# Side-chain swaps in a nanobody against an Ignicoccus small heat shock protein domain

The target was an SHSP domain-containing protein from Ignicoccus, possibly just one domain of it: MVRVSPNGKAEPLHTVFDLPDRVEILIDLPLADEKSLTVSLYQKTLKVRAKLREKILIGGYEVEEYVKIMKIPEDVDEEYELEIVNREGPIVVIVFPKAARP

The starting nanobody was: QVQLVESGGGLVQAGGSLRLSCAASGRGPILYTYGWFRQAQGKEREFVATIDRVLGNTYYTNSVKGRFTISRDDATNTVYLQMNSLKPEDTAIYYCAADRSFSAGEPSRPSDYAYWGQGTQVTVSS

Numbering runs sequentially along each chain, without an antibody scheme. All structures and binding outcomes here were computed, and none was measured.

The site comprised two stretches of the target. Along the first, the nanobody's CDR3 formed backbone hydrogen bonds with Lys35 in a helix, Leu37 in a loop and Val39 in a strand. The second ran from an acidic loop, Glu78 to Tyr80, through the strand bearing Leu82 and Ile84, and on to Arg87. The nanobody's Phe102 lay against hydrophobic residues from both. Each variant was built on, and compared with, the best design so far, called the incumbent.

Variant 1. Following Gly28Lys + Val54Leu, the complex was predicted to be far less stable. Gly28 in CDR1 had grazed the target's Glu79, while Val54 in CDR2 had rested on its Leu82 and Ile84. Both swaps added bulk, but no reliable binding arrangement emerged to show whether either caused crowding. The starting design stayed the incumbent.

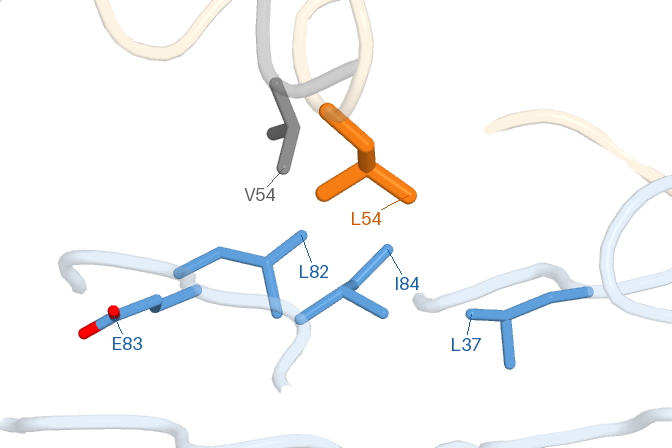
Val54Leu near target Leu82 and Ile84, overlaid on the earlier pose, with the old side chain gray, the new one orange and target residues blue. Here and below, any dashes link polar atoms that lie close in one sampled model; the discussion ignores those that don't recur across predictions.

Variant 2. In the Pro29Ile + Glu106Pro variant, the modelled interaction was greatly weakened. Pro29 in CDR1 had only brushed the target's Glu79, and Glu106 in CDR3 had no lasting contact, so the contacts offered little explanation. Removing or adding a proline can reshape a loop, but the variant's placement was too uncertain to tell. Both swaps were dropped.

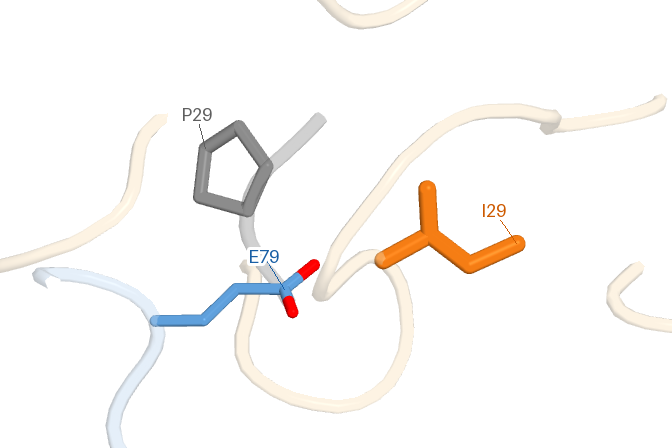
Pro29Ile near target Glu79, overlaid on the earlier pose.

Variant 3. With Leu55Ala + Gly105Asp, predicted binding suffered badly. Leu55 in CDR2 had lain against the target's Ile84 and Arg87, and Gly105 in CDR3 had formed a backbone hydrogen bond with its Lys35. Alanine offers less hydrophobic surface, and aspartate restricts a backbone more than glycine does. No dependable pose was found, and either swap could have been responsible. Neither was kept.

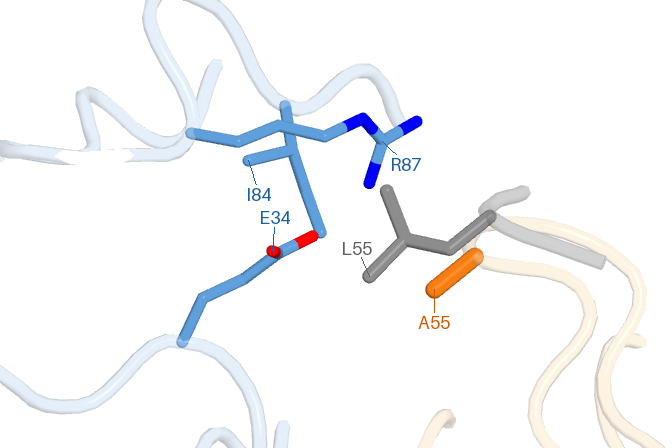
Leu55Ala with target Glu34, Ile84 and Arg87.

Variant 4. When Leu55Ser alone was introduced into the incumbent, predicted binding declined steeply, again without a trustworthy pose. A small polar side chain probably could not replace leucine's cover over the target's Ile84 and Arg87, a reading that also fitted the alanine variant. Leu55 stayed.

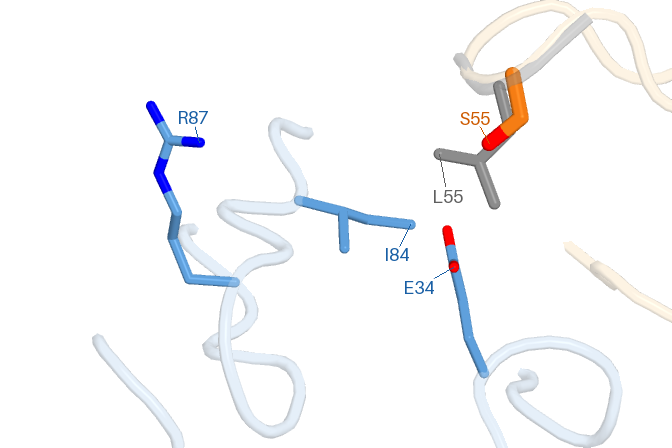
Leu55Ser with target Glu34, Ile84 and Arg87.

Variant 5. Benchmarked against the incumbent, Ile30Pro + Phe102Tyr ranked lower for predicted binding. Tyr102 retained phenylalanine's contacts with the target's Leu37, Val39, Leu82 and Ile84. In CDR1, Pro30 settled against the target's Glu79, where isoleucine had skimmed Glu79 to Glu81. However, the nanobody's Tyr32 and Arg100 each lost a hydrogen bond to the target's backbone. Proline may have disturbed CDR1, or the added hydroxyl may have suited its hydrophobic surroundings poorly. The pair was discarded.

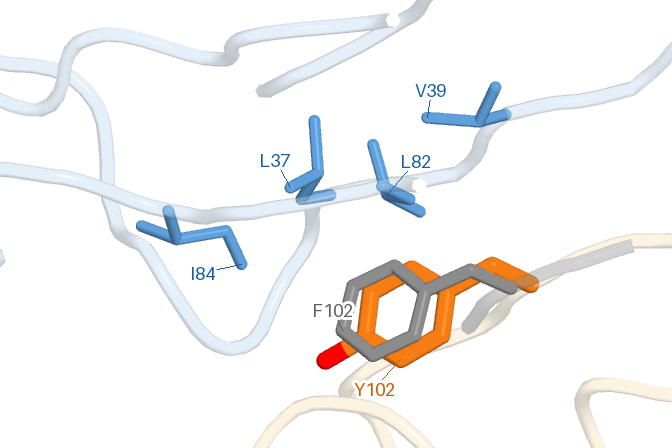
Phe102Tyr with target Leu37, Val39, Leu82 and Ile84.

Variant 6. Following Pro29Ile + Pro107Ala, the computed complex was much less stable and had no well-defined pose. Pro29 had scarcely reached the target's Glu79, and Pro107 in CDR3 had made no steady contact. The prolines may have helped by stiffening their loops. Pro29Ile had now appeared in two large losses, though never alone, and the incumbent stood.

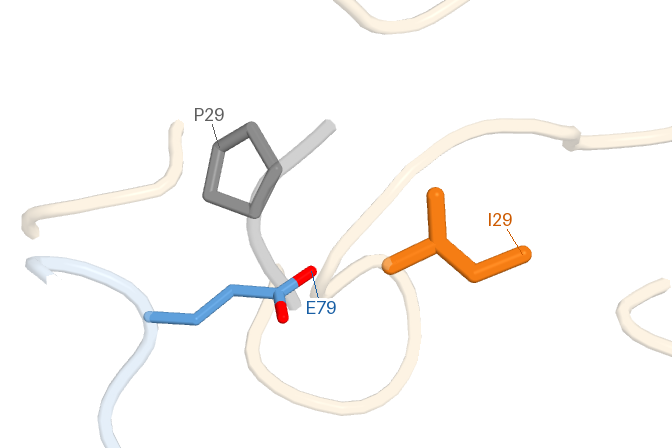
Pro29Ile beside target Glu79, with the variant superimposed on the earlier pose.

Variant 7. In the Gly28Arg variant, the predicted interaction was severely weakened, and the nanobody could not be placed reliably. A positive charge near the target's Glu79 might have seemed helpful, but glycine's faint contact there did not explain the result. Together with the lysine variant, this suggested that CDR1 needed glycine's smallness or backbone freedom. Gly28 remained.

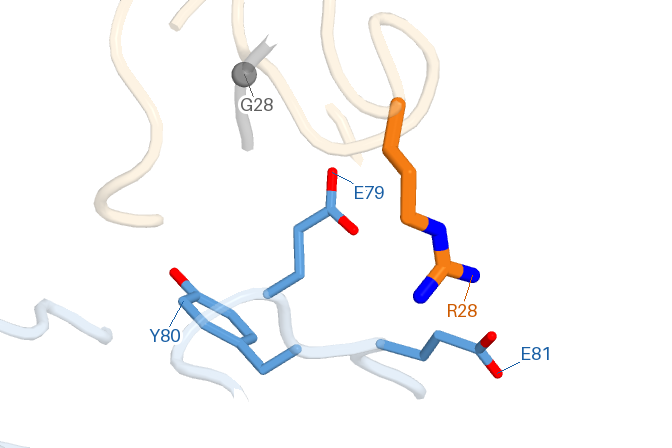
Gly28Arg near target Glu79, Tyr80 and Glu81, overlaid on the earlier pose.

Variant 8. As for Tyr32Ser, modelled binding suffered heavily. Tyr32 in CDR1 had lain across the target's Tyr80, Glu81 and Leu82 and hydrogen-bonded to the backbones of Tyr80 and Leu82. Serine only just reached Tyr80. The pose shifted, and the nanobody's Val54, Leu55 and Arg100 also lost contacts, suggesting that tyrosine had braced this arrangement. The swap was rejected.

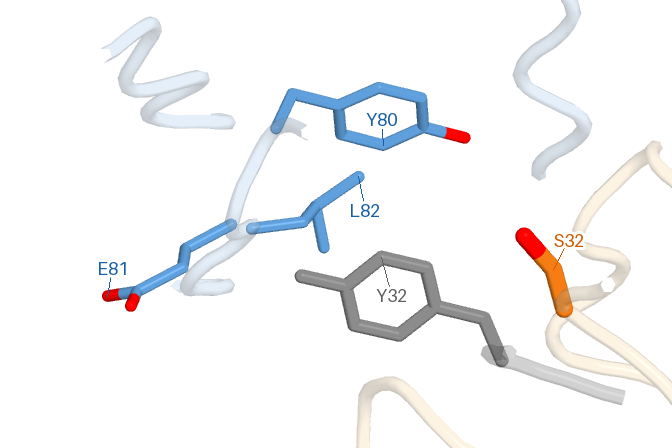
Tyr32Ser with target Tyr80, Glu81 and Leu82.

Variant 9. When Tyr32Trp was introduced, predicted binding declined, though less than with serine. Tryptophan still covered the target's Tyr80, Glu81 and Leu82 but made neither hydrogen bond. In this pose, an aromatic ring apparently supplied only part of tyrosine's value, with the hydroxyl probably adding the rest. Tyr32 was retained.

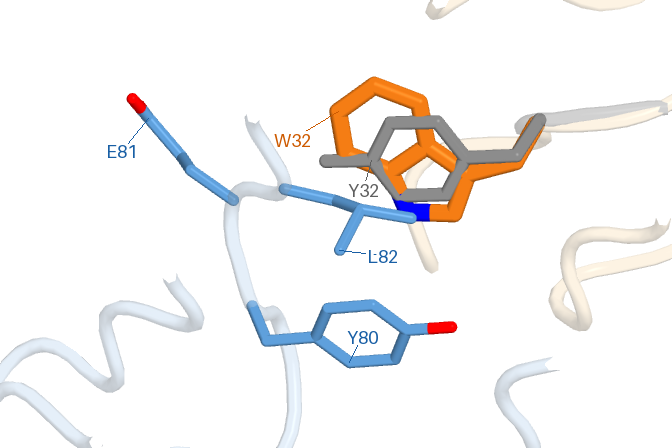
Tyr32Trp with target Tyr80, Glu81 and Leu82.

Variant 10. Compared with the incumbent, Arg100Ile + Ser101Asp ranked lower for predicted binding. In CDR3, Arg100 had formed a salt bridge with the target's Glu78 and hydrogen bonds with Glu78 and Tyr80, while Ser101 had touched its Ser40. The variant docked differently: Ile100 met the target's Lys9, and Asp101 touched Val67 and formed salt bridges with Lys9 and Lys47. Reversing the local charge may have drawn the loop toward these lysines. Neither swap advanced.

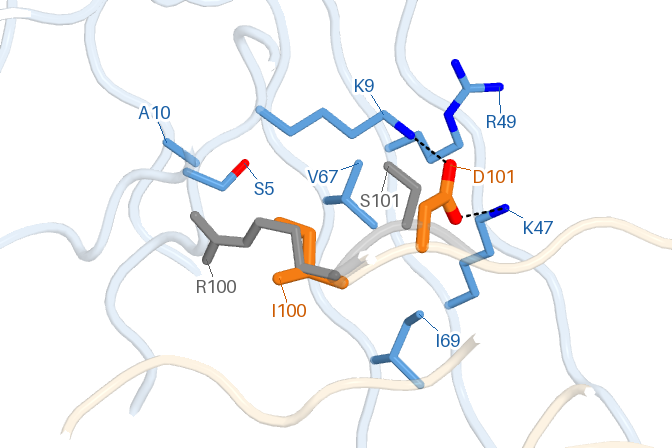
Arg100Ile + Ser101Asp with target Lys9, Lys47 and Val67, the old binder overlaid on the new pose.

Variant 11. Following Pro29Asn + Tyr32Leu, the modelled complex was far less stable. Asn29 gained a hydrogen bond to the target's Glu79, and the nanobody's Arg27 paired with the target's Asp77. Leu32, however, touched only Tyr80 and lacked tyrosine's hydrogen bonds, while the nanobody's Arg100 lost its bond to the Glu78 backbone. The new polar contacts apparently did not compensate, although the swaps' separate effects were unknown. Both were set aside.

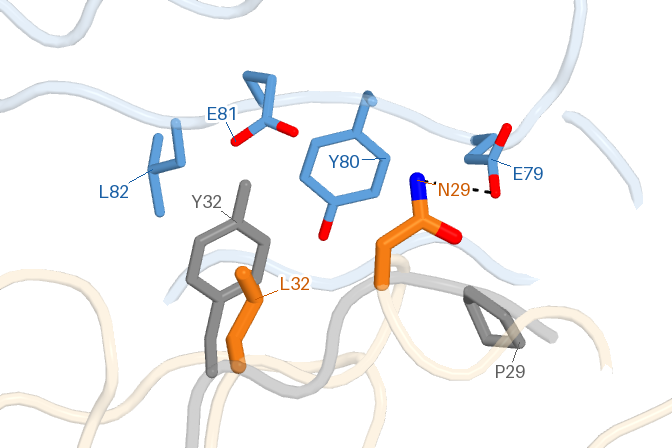
Pro29Asn + Tyr32Leu with target Glu79, Tyr80, Glu81 and Leu82.

Variant 12. In the Arg100Tyr + Phe102Trp variant, the predicted interaction was strengthened. Tyr100 gave up arginine's links to the target's Glu78 and Tyr80 and rested on its Ser40. Trp102 kept the contacts with Leu37, Val39 and Leu82 and the backbone bond to Val39, but no longer touched Ile84. The pose shifted: the nanobody's Tyr32 left the target's Glu81 and Leu82 and hydrogen-bonded to its Glu78 backbone, Ile30 met Glu78, and Arg53 in CDR2 formed a salt bridge with Glu79. The larger rings may have seated CDR3 better, but neither could be credited alone. This variant became the incumbent.

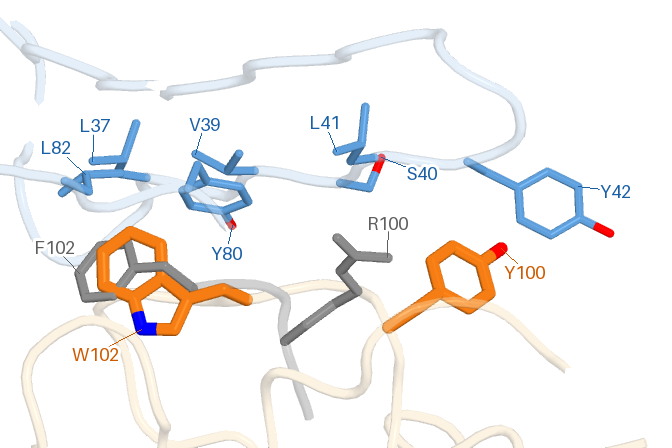
Arg100Tyr + Phe102Trp with target Leu37, Val39, Ser40, Tyr42, Tyr80 and Leu82.

Variant 13. With Ser103Thr, predicted binding improved. Ser103 in CDR3 had made only glancing contact with the target's Leu37 and Thr38, whereas threonine hydrogen-bonded to the Leu37 backbone. Threonine retains a hydroxyl, and its branched side chain favors an extended backbone, which may have positioned that hydroxyl better. The swap joined Tyr100 and Trp102 in the new incumbent.

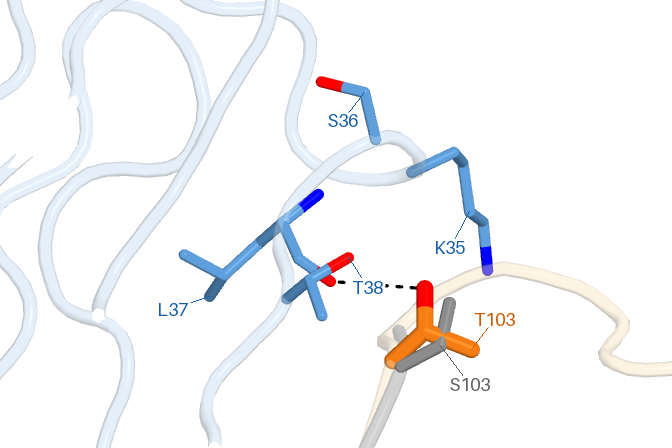
Ser103Thr with target Lys35, Ser36, Leu37 and Thr38.

Variant 14. When Arg53Gly was introduced into this incumbent, computed binding declined sharply. Glycine made no steady contact, so the salt bridge to the target's Glu79 vanished, and the nanobody's Ser101 also left the target's Ser40. The charge pair probably helped to hold the shifted pose, though glycine may also have loosened CDR2. Arg53 was kept.

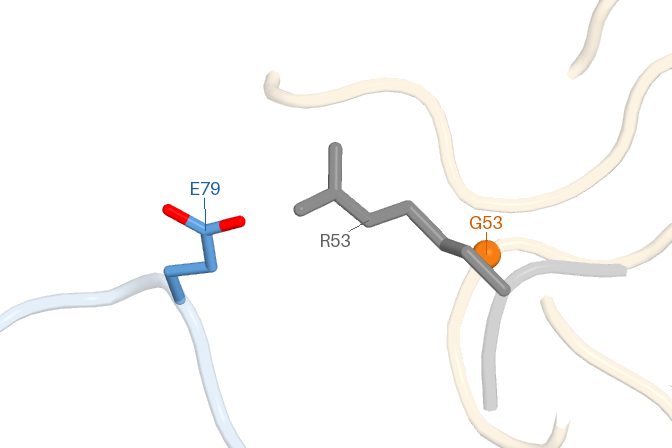
Arg53Gly with target Glu79.

Variant 15. Benchmarked against the incumbent, Tyr32Asn ranked about equally for predicted binding. Asparagine still touched the target's Tyr80 but lost tyrosine's hydrogen bonds to the Glu78 and Tyr80 backbones. Meanwhile the nanobody's Arg53 lay against Glu79 and took up a bond to the Tyr80 backbone, perhaps compensating. The demands on position 32 thus seemed to depend on the pose and its neighbors. With no clear gain, tyrosine stayed.

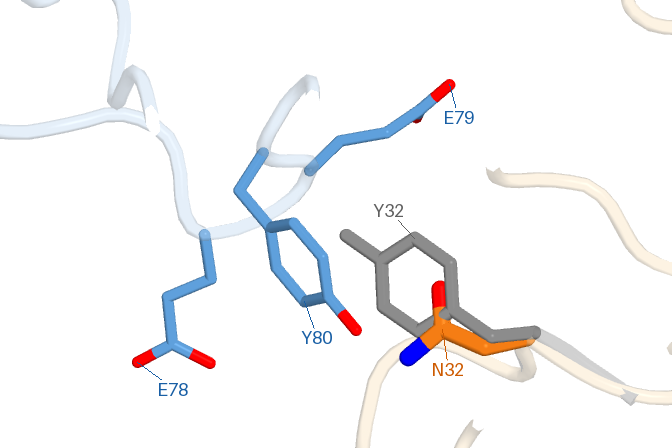
Tyr32Asn with target Glu78, Glu79 and Tyr80.

Variant 16. Following Ile30Phe + Tyr32Glu, the complex was predicted to be much less stable, and no convincing pose emerged. Ile30 had rested on the target's Glu78 and Glu79, while Tyr32 had bonded to the backbone of that loop. Glutamate may have been repelled by this acidic patch, or phenylalanine may have been too bulky. The incumbent was unchanged.

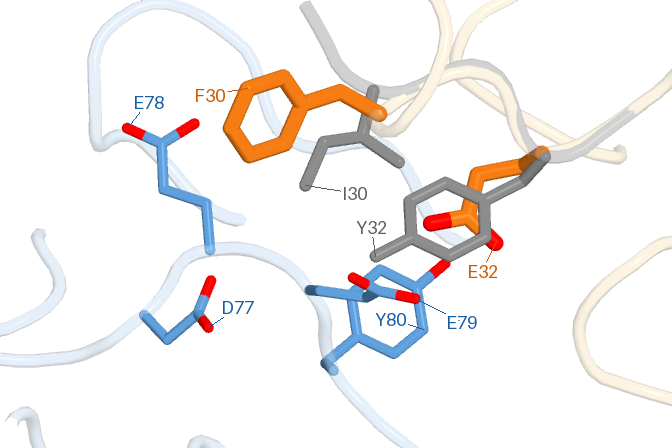
Ile30Phe + Tyr32Glu near target Asp77, Glu78, Glu79 and Tyr80, overlaid on the earlier pose.

The best design overall was variant 13, carrying Arg100Tyr + Phe102Trp + Ser103Thr. It was predicted to bind better than the starting nanobody, with a confidently modelled interface.

Its sequence was: QVQLVESGGGLVQAGGSLRLSCAASGRGPILYTYGWFRQAQGKEREFVATIDRVLGNTYYTNSVKGRFTISRDDATNTVYLQMNSLKPEDTAIYYCAADYSWTAGEPSRPSDYAYWGQGTQVTVSS

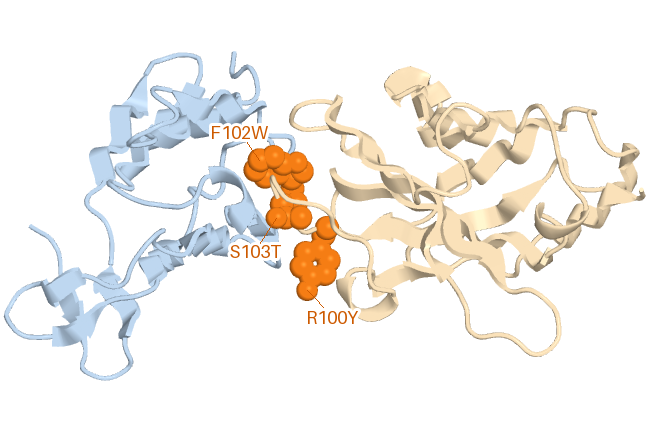
The whole final complex, with the target pale blue, the nanobody pale orange and side chains that differ from the start as orange spheres.

For this target, the predictions favored a CDR3 whose backbone at positions 102, 104 and 105 hydrogen-bonded to the target's Val39, Leu37 and Lys35. They favored two aromatics, tested only as a pair: Trp102 against the target's Leu37, Val39 and Leu82, and Tyr100 against its Ser40 and Tyr42. Threonine at 103 added a bond to the Leu37 backbone.

At the target's acidic loop, the preferred design offered positively charged Arg53 to Glu79, Ile30 against Glu78 and Glu79, and Tyr32 as a partner for the backbone, with asparagine tolerated there in the later design. Hydrophobic Val54 covered the target's Tyr80 and Leu82.

The predictions argued against removing Arg53 and, in the starting pose, against a long basic residue at 28, a small one at 55, or serine or tryptophan at 32. Proline changes and added acidic residues also accompanied predicted losses, but always alongside another swap, so those cautions were less certain.